Designing a nanobody against a bacterial ferredoxin domain

The target is a (2Fe-2S) ferredoxin domain-containing protein from a Bacillota bacterium: MTSIYVCIGSGCHLKGSYQIIDKLKKLLASTETPGEIKLAASFCQGCCTEGVVVKINDELIKNVSPDNITAIFEEKVLKRA

The starting binder is a nanobody of 122 residues: QVQLQESGGGLVQPGGSLRLSCSASGSISNFFGRGWYRQALGKQRELVANIYIDGGLYYIDSVKGRFTISRDNAKNMVYLQMNSLKPEDTAVYFCNALLIGESEDGELYDYWGQGTQVTVSS

Here is the predicted structure of the unmutated complex.
Amino acid sequence: MTSIYVCIGSGCHLKGSYQIIDKLKKLLASTETPGEIKLAASFCQGCCTEGVVVKINDELIKNVSPDNITAIFEEKVLKRA
Amino acid sequence: QVQLQESGGGLVQPGGSLRLSCSASGSISNFFGRGWYRQALGKQRELVANIYIDGGLYYIDSVKGRFTISRDNAKNMVYLQMNSLKPEDTAVYFCNALLIGESEDGELYDYWGQGTQVTVSS
């Protein structure tokens, strides 16, 4: 099982975080994944000073945006299997 | 469990207005976002507008200035005011609620209504 957490705390850019969540939901509905995927939101990830922070399992990824989340999903979720 | 019910759809002439309403039953203590999606014939469902727990708003570019999303938390209602309607706005409109699970690391759950038809035609 792969866990994806999107930071939605006060230090994150609210507009970007919500758009990232929407894109991830679309990707999960339209893409065959190597296993069960958990999508979650977190209020306290720290260090949200430059773009949205996303955590995939134990890997923290900074500067996530609606423009690059698709590539991150393909690289970190689909290709890791 | 949350159940959503849309109302307010119908047939309208170009330039006209409609107000869509979405009622929700069940607990809303873990409510994160409420929104509207639409699906035109032969197309994928697309986001139209969202309103989030902190009051943040989002609209797609094609409806900015024409559509307004709002909420009434006391009545557990979300509204979409649709002005200056165009034939391109013809679609089935779905209400969406996104909740955060309370006891499971904040997992996100989607709830959907059955949809209401909006048709803009002369």

The site spans a target helix carrying Y18, Q19, I21, D22 and K25, a strand running from K38 to A41, and the loop residues I8 and F43. The binder's CDR1 and CDR2 loops mainly meet the helix, while CDR3 lies along the strand and reaches K25. Both chains are numbered sequentially, without an antibody numbering scheme. All structures and binding effects here are computed, not measured. Each design is built from and compared with the parent sequence, meaning the best one so far.

The first design combines Y52R and D54I in CDR2, and the predicted consequence is weakened binding. In the parent, binder Y52 rests against target Y18 and hydrogen bonds to D22, while binder D54 hydrogen bonds to Y18. The variant has no reliable pose. Losing the ring or the polar contacts could be responsible, but the two mutations cannot be separated.

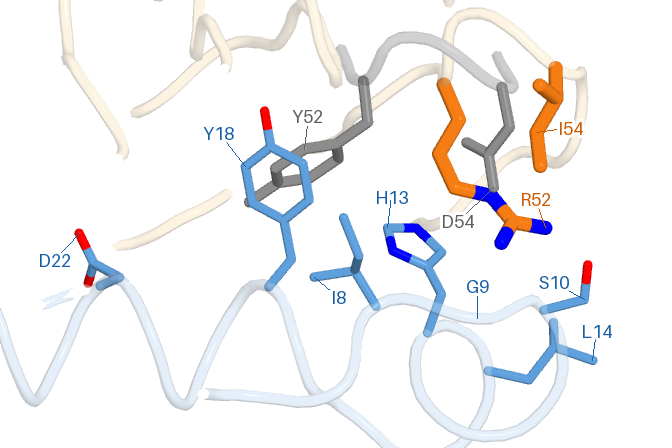
Y52R and D54I near target Y18 and D22, with old side chains in gray, new ones in orange and target residues in blue. The close-ups each come from a single predicted structure, whose polar contacts are dashed; only those that persist from model to model count as bonds in the text.

Introduced into CDR1, F32V leaves the predicted affinity about the same, and the parent stays. Binder F32 packs against target I8, Y18 and I21. Valine is smaller but still hydrophobic, which may suffice, although its contacts are unknown because the pose is uncertain.

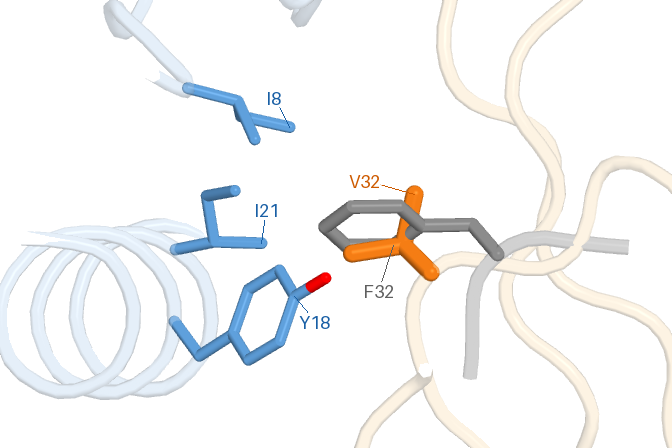
F32V beside target I8, Y18 and I21.

For D110V in CDR3, the computed result is poorer binding. Binder D110 forms a salt bridge with target K25, which valine cannot do. No dependable pose emerges, but an unpartnered lysine is a plausible cost.

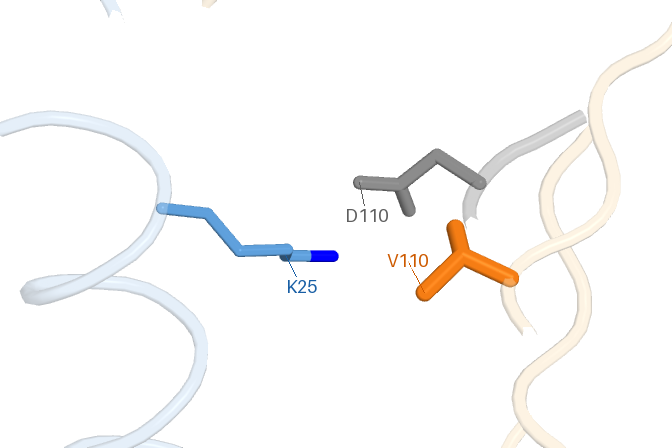
D110V beside target K25.

According to the prediction, the L98P and L108V variant binds worse than the parent sequence. Binder L98 only grazes target I21 and K25, whereas L108 packs against I21, L39, A40 and A41 and shares a backbone hydrogen bond with L39. Valine may be too short here, or proline may distort CDR3. The variant cannot be placed with confidence.

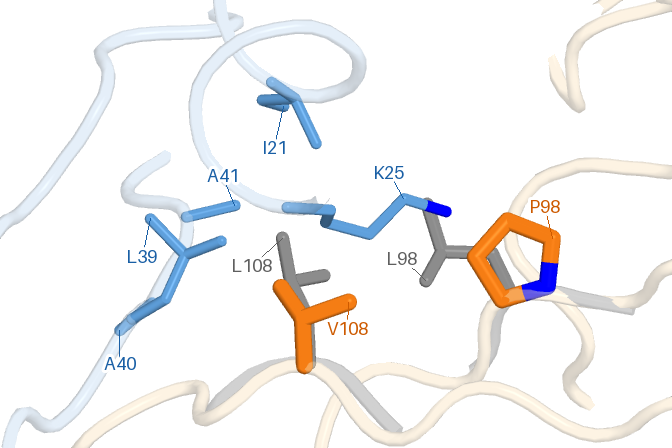
L108V and L98P laid onto the parent's pose, with target I21, K25 and L39 to A41.

Pairing F32W with G106F weakens predicted binding. Binder F32 already contacts the target's hydrophobic patch, and G106 makes a backbone hydrogen bond with target A41. Either larger ring might crowd the interface, though no trustworthy pose is available to show it.

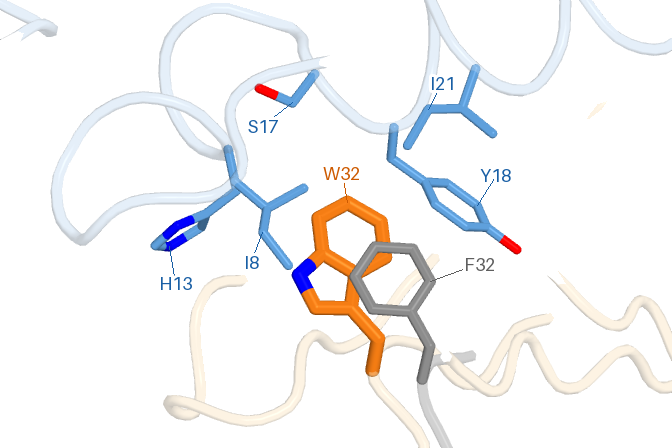
F32W among target I8, Y18 and I21.

With Y58E in CDR2, the modelled affinity improves. Binder Y58 packs against target Q19, whereas the glutamate lies against K15 and hydrogen bonds to the backbone of G16. Elsewhere, binder G35 and Y37 gain contacts with target Y18, Y37 also packs against D22, and I100 leaves F43. The gain may reflect this closer seating on the helix. Y58E is carried forward.

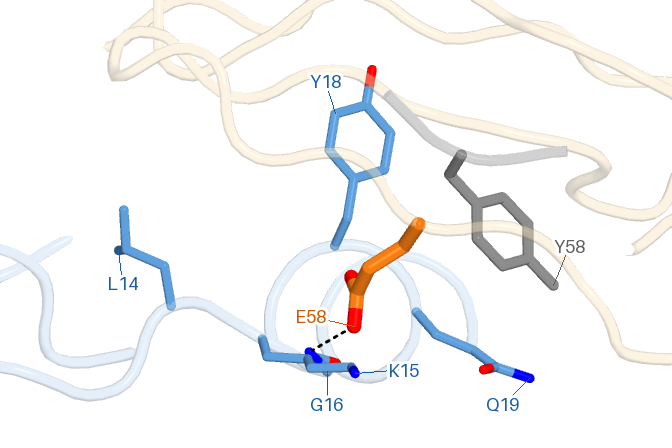
Y58E near target K15, G16 and Q19.

The computed verdict on I53R, also in CDR2, is improved binding. Neither side chain touches the target consistently. Binder E107 gains packing against target K38 and F32 loses contact with L14, but these changes do not readily explain the result. I53R joins the parent sequence.

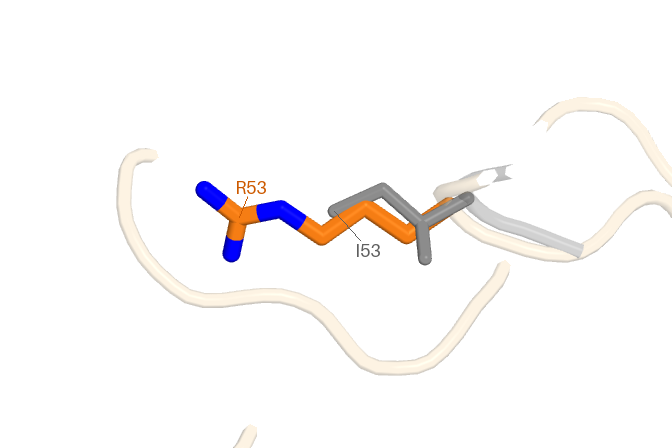
I53R, with no target residue close enough to be drawn.

A variant carrying G33A, G56T, G106H and L108I is predicted to bind far worse than the parent. Binder A33 presses against target Y18, which glycine hardly reaches, and T56 finds no steady partner. H106 adds packing against F43 and I108 against L39, both keeping their backbone bonds to the strand. However, binder G35 and Y37 lose their bond or packing to Y18, and Y37 its packing on D22. Poorer seating on the helix may outweigh the additions, but no single mutation can be blamed.

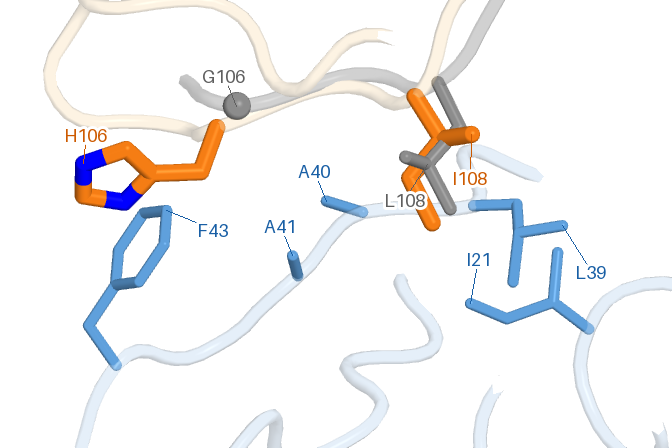
L108I and G106H beside target I21, L39 to A41 and F43.

F32V, now made in the parent containing E58 and R53, weakens predicted binding. The valine keeps target I8 and Y18 but loses the ring's contacts with S17 and I21. Binder G35 and Y37 again give up helix contacts, although Y37 gains a hydrogen bond to Y18. A mutation that is neutral in one background can be costly in another.

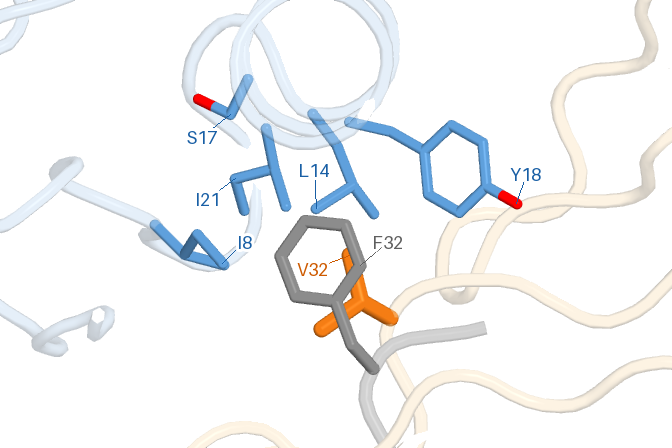
F32V with target I8, S17, Y18 and I21.

Introduced together, F32V, G56T, G106H and L108I improve the predicted affinity. The pose shifts, and binder V32 sits against target Y18 and I21 while T56 hydrogen bonds to Q19. H106 packs against A41 and F43, and I108 against I21, L39 and A40, with an added backbone hydrogen bond involving K25. The backbone pairing with the strand survives. Binder Y37 moves to target K26, N50 bonds to D22, and Y52 gains Q19. Each mutation has already appeared in a less favorable design, so the benefit seems to depend on the combination. All four are kept.

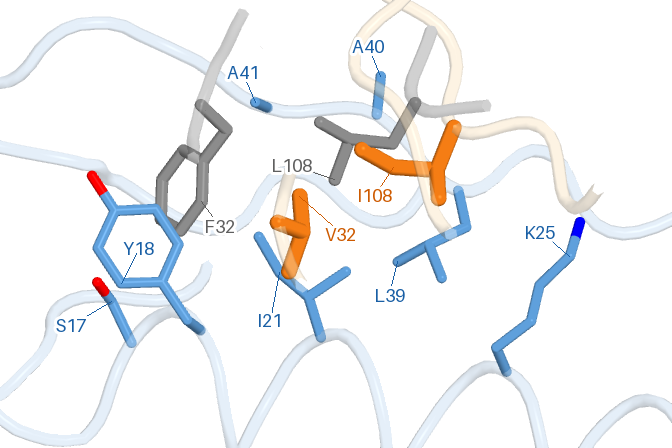
L108I and F32V with target Y18, I21, K25 and L39 to A41.

For V32D, the prediction is much poorer binding. The aspartate still touches target Y18 but loses I21, and binder Y52 and T56 lose their hydrogen bonds to D22 and Q19. A charge against this hydrophobic patch probably unsettles the neighboring contacts.

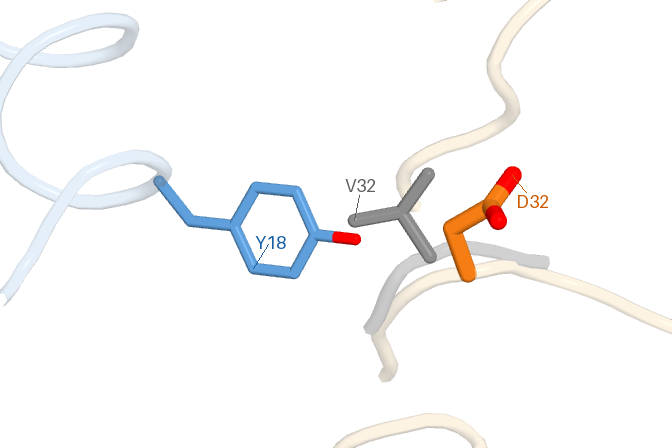
V32D beside target Y18, with the old binder laid onto the new pose.

The variant with R53Q, L98E, I108L and D110I is predicted to bind far worse than the parent. By this stage binder R53 packs against target Y18, L98 against I21, D22 and K25, and I108 against the strand, while D110 pairs with K25. The variant yields no credible pose. Removing the salt bridge and placing an acid near D22 are both possible costs, but neither is isolated.

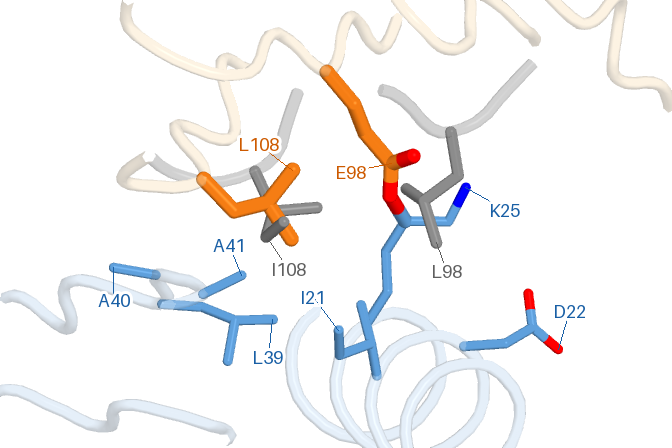
I108L and L98E near target I21, D22, K25 and L39 to A41.

D110N alone greatly weakens predicted binding. Asparagine is close to aspartate in size but cannot form a salt bridge with target K25, and the pose becomes uncertain. Together with D110V, this suggests that the negative charge matters and that polarity alone is insufficient.

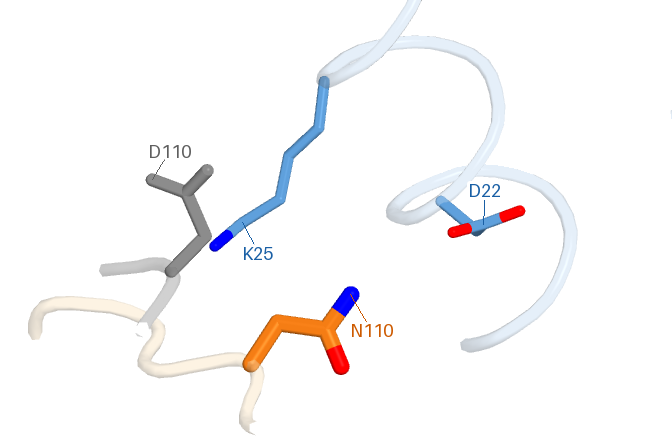
D110N near target D22 and K25.

Restoring leucine with I108L sharply lowers the modelled affinity. Leucine keeps the packing against target I21, L39 and A40 and the backbone bond to L39, but loses the hydrogen bond involving K25. Binder L98 also loses its packing on I21 and D22, and Y37 on K26. In this pose, isoleucine's branching near the backbone may hold CDR3 in a more suitable shape.

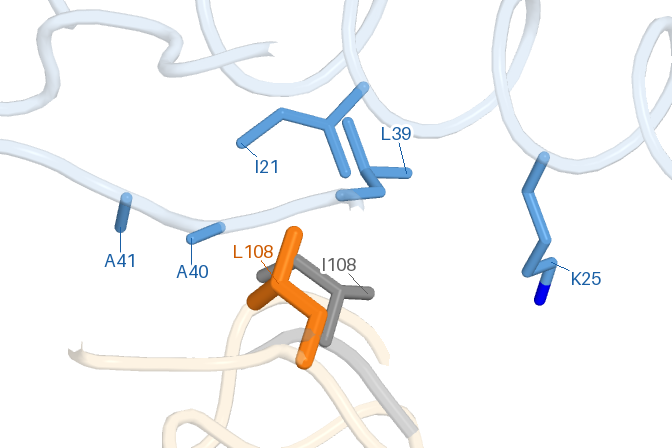
I108L with target I21, K25 and L39 to A41.

The computed outcome of G33A in CDR1 with L99I in CDR3 is improved binding. Neither position contacts the target steadily before or after, so the contacts offer no explanation. An effect on loop shape is possible, and A33 no longer presses on target Y18 as it did in the earlier pose. Both mutations are carried forward.

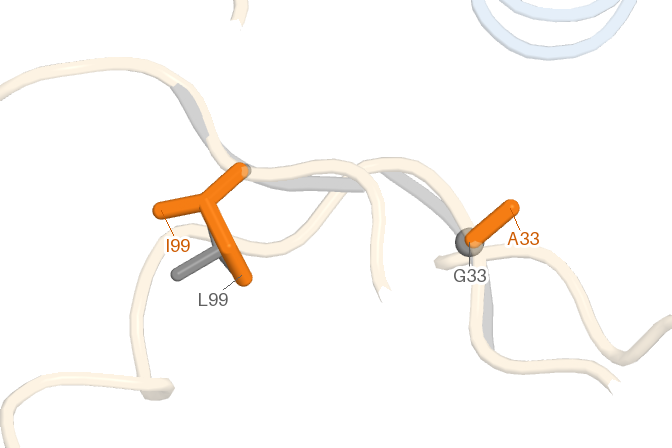
G33A and L99I, with no target residue near enough to be drawn.

According to the prediction, the Y52W variant binds far worse than the parent sequence. Like tyrosine, tryptophan packs against target Y18, Q19 and D22 and hydrogen bonds to D22. Around it, binder Y37 loses packing on K26 and D54 on Y18, while E58 gains a salt bridge with K26. The larger ring may displace its neighbors, though the contacts hardly account for so large a loss.

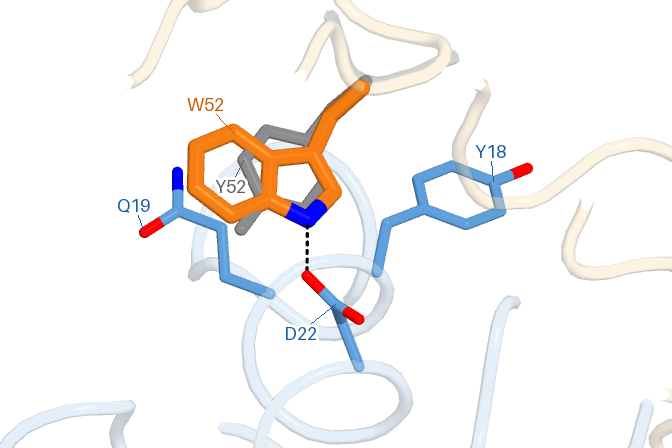
Y52W against target Y18, Q19 and D22.

Combining R53G, D54Y, L98D and S103D weakens predicted binding. Binder G53 largely gives up arginine's packing on target Y18, Y54 keeps the bond to Q19 and adds H13, and D103 makes no steady contact. D98 forms a salt bridge with K26 but sits near the like charge of D22, and binder Y52 loses its hydrogen bond to D22. These losses may outweigh the new contacts, though the individual effects are unresolved.

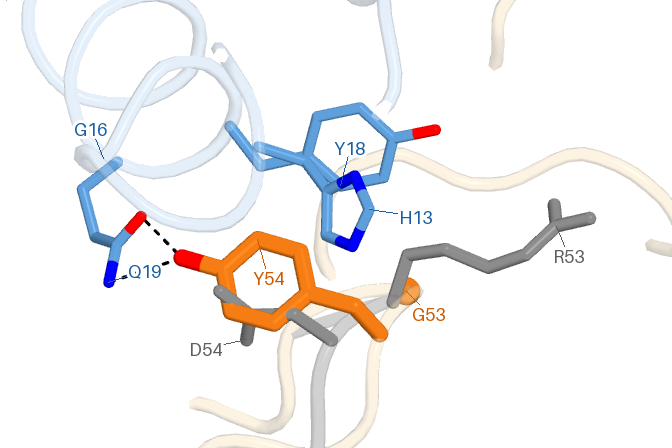
D54Y and R53G near target H13, Y18 and Q19.

With T56N in CDR2, the predicted affinity is essentially conserved. Threonine now only brushes target Q19, and asparagine does the same, so either small polar residue seems acceptable. The parent keeps T56.

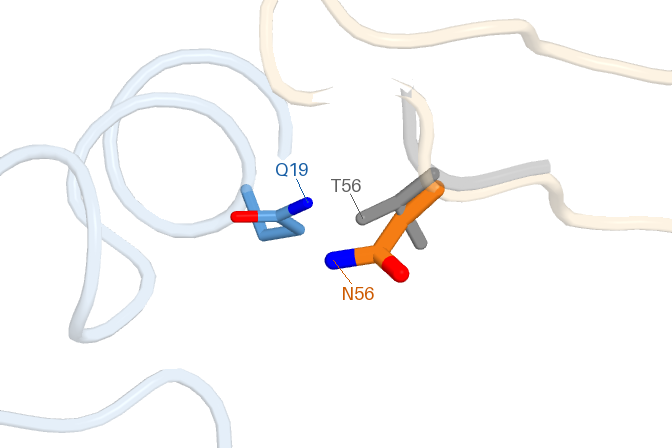
T56N beside target Q19.

The best design overall carries F32V, G33A, I53R, G56T, Y58E, L99I, G106H and L108I: QVQLQESGGGLVQPGGSLRLSCSASGSISNFVARGWYRQALGKQRELVANIYRDGTLEYIDSVKGRFTISRDNAKNMVYLQMNSLKPEDTAVYFCNALIIGESEDHEIYDYWGQGTQVTVSS

It is predicted to bind far better than the starting nanobody, with moderate confidence in the modelled interface. Some contacts have changed along the way: binder E58 now lies near the like charge of target D22, and D110 packs against K25 without a clear salt bridge.

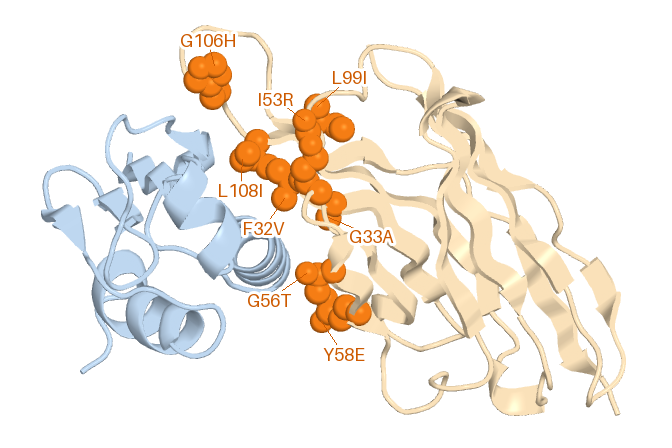
The final complex, with the target in pale blue, the binder in pale orange and side chains that differ from the start as orange spheres.

For this target, the predictions favor a binder that holds the helix and the strand together. On the helix, target Y18 and I21 suit a hydrophobic residue at binder position 32, with valine favored only as part of the combination that shifts the pose. Target Y18, Q19 and D22 suit tyrosine at 52, supported by hydrogen bonds from binder N50 and D54 and packing from R53. Target K25 favors aspartate at 110. Along the strand, the preferred arrangement pairs the backbones of binder H106 and I108 with target A41 and L39, with isoleucine supplying hydrophobic packing and binder D105 meeting target K38.

The predictions disfavor a charge at 32, tryptophan at 52, a neutral residue at 110 and, in the final pose, leucine at 108. Acids at 98 also fare poorly, though they appear only alongside other mutations. Because the same mutation can behave differently as its neighbors change, each preference is best applied to the pose in which it is found.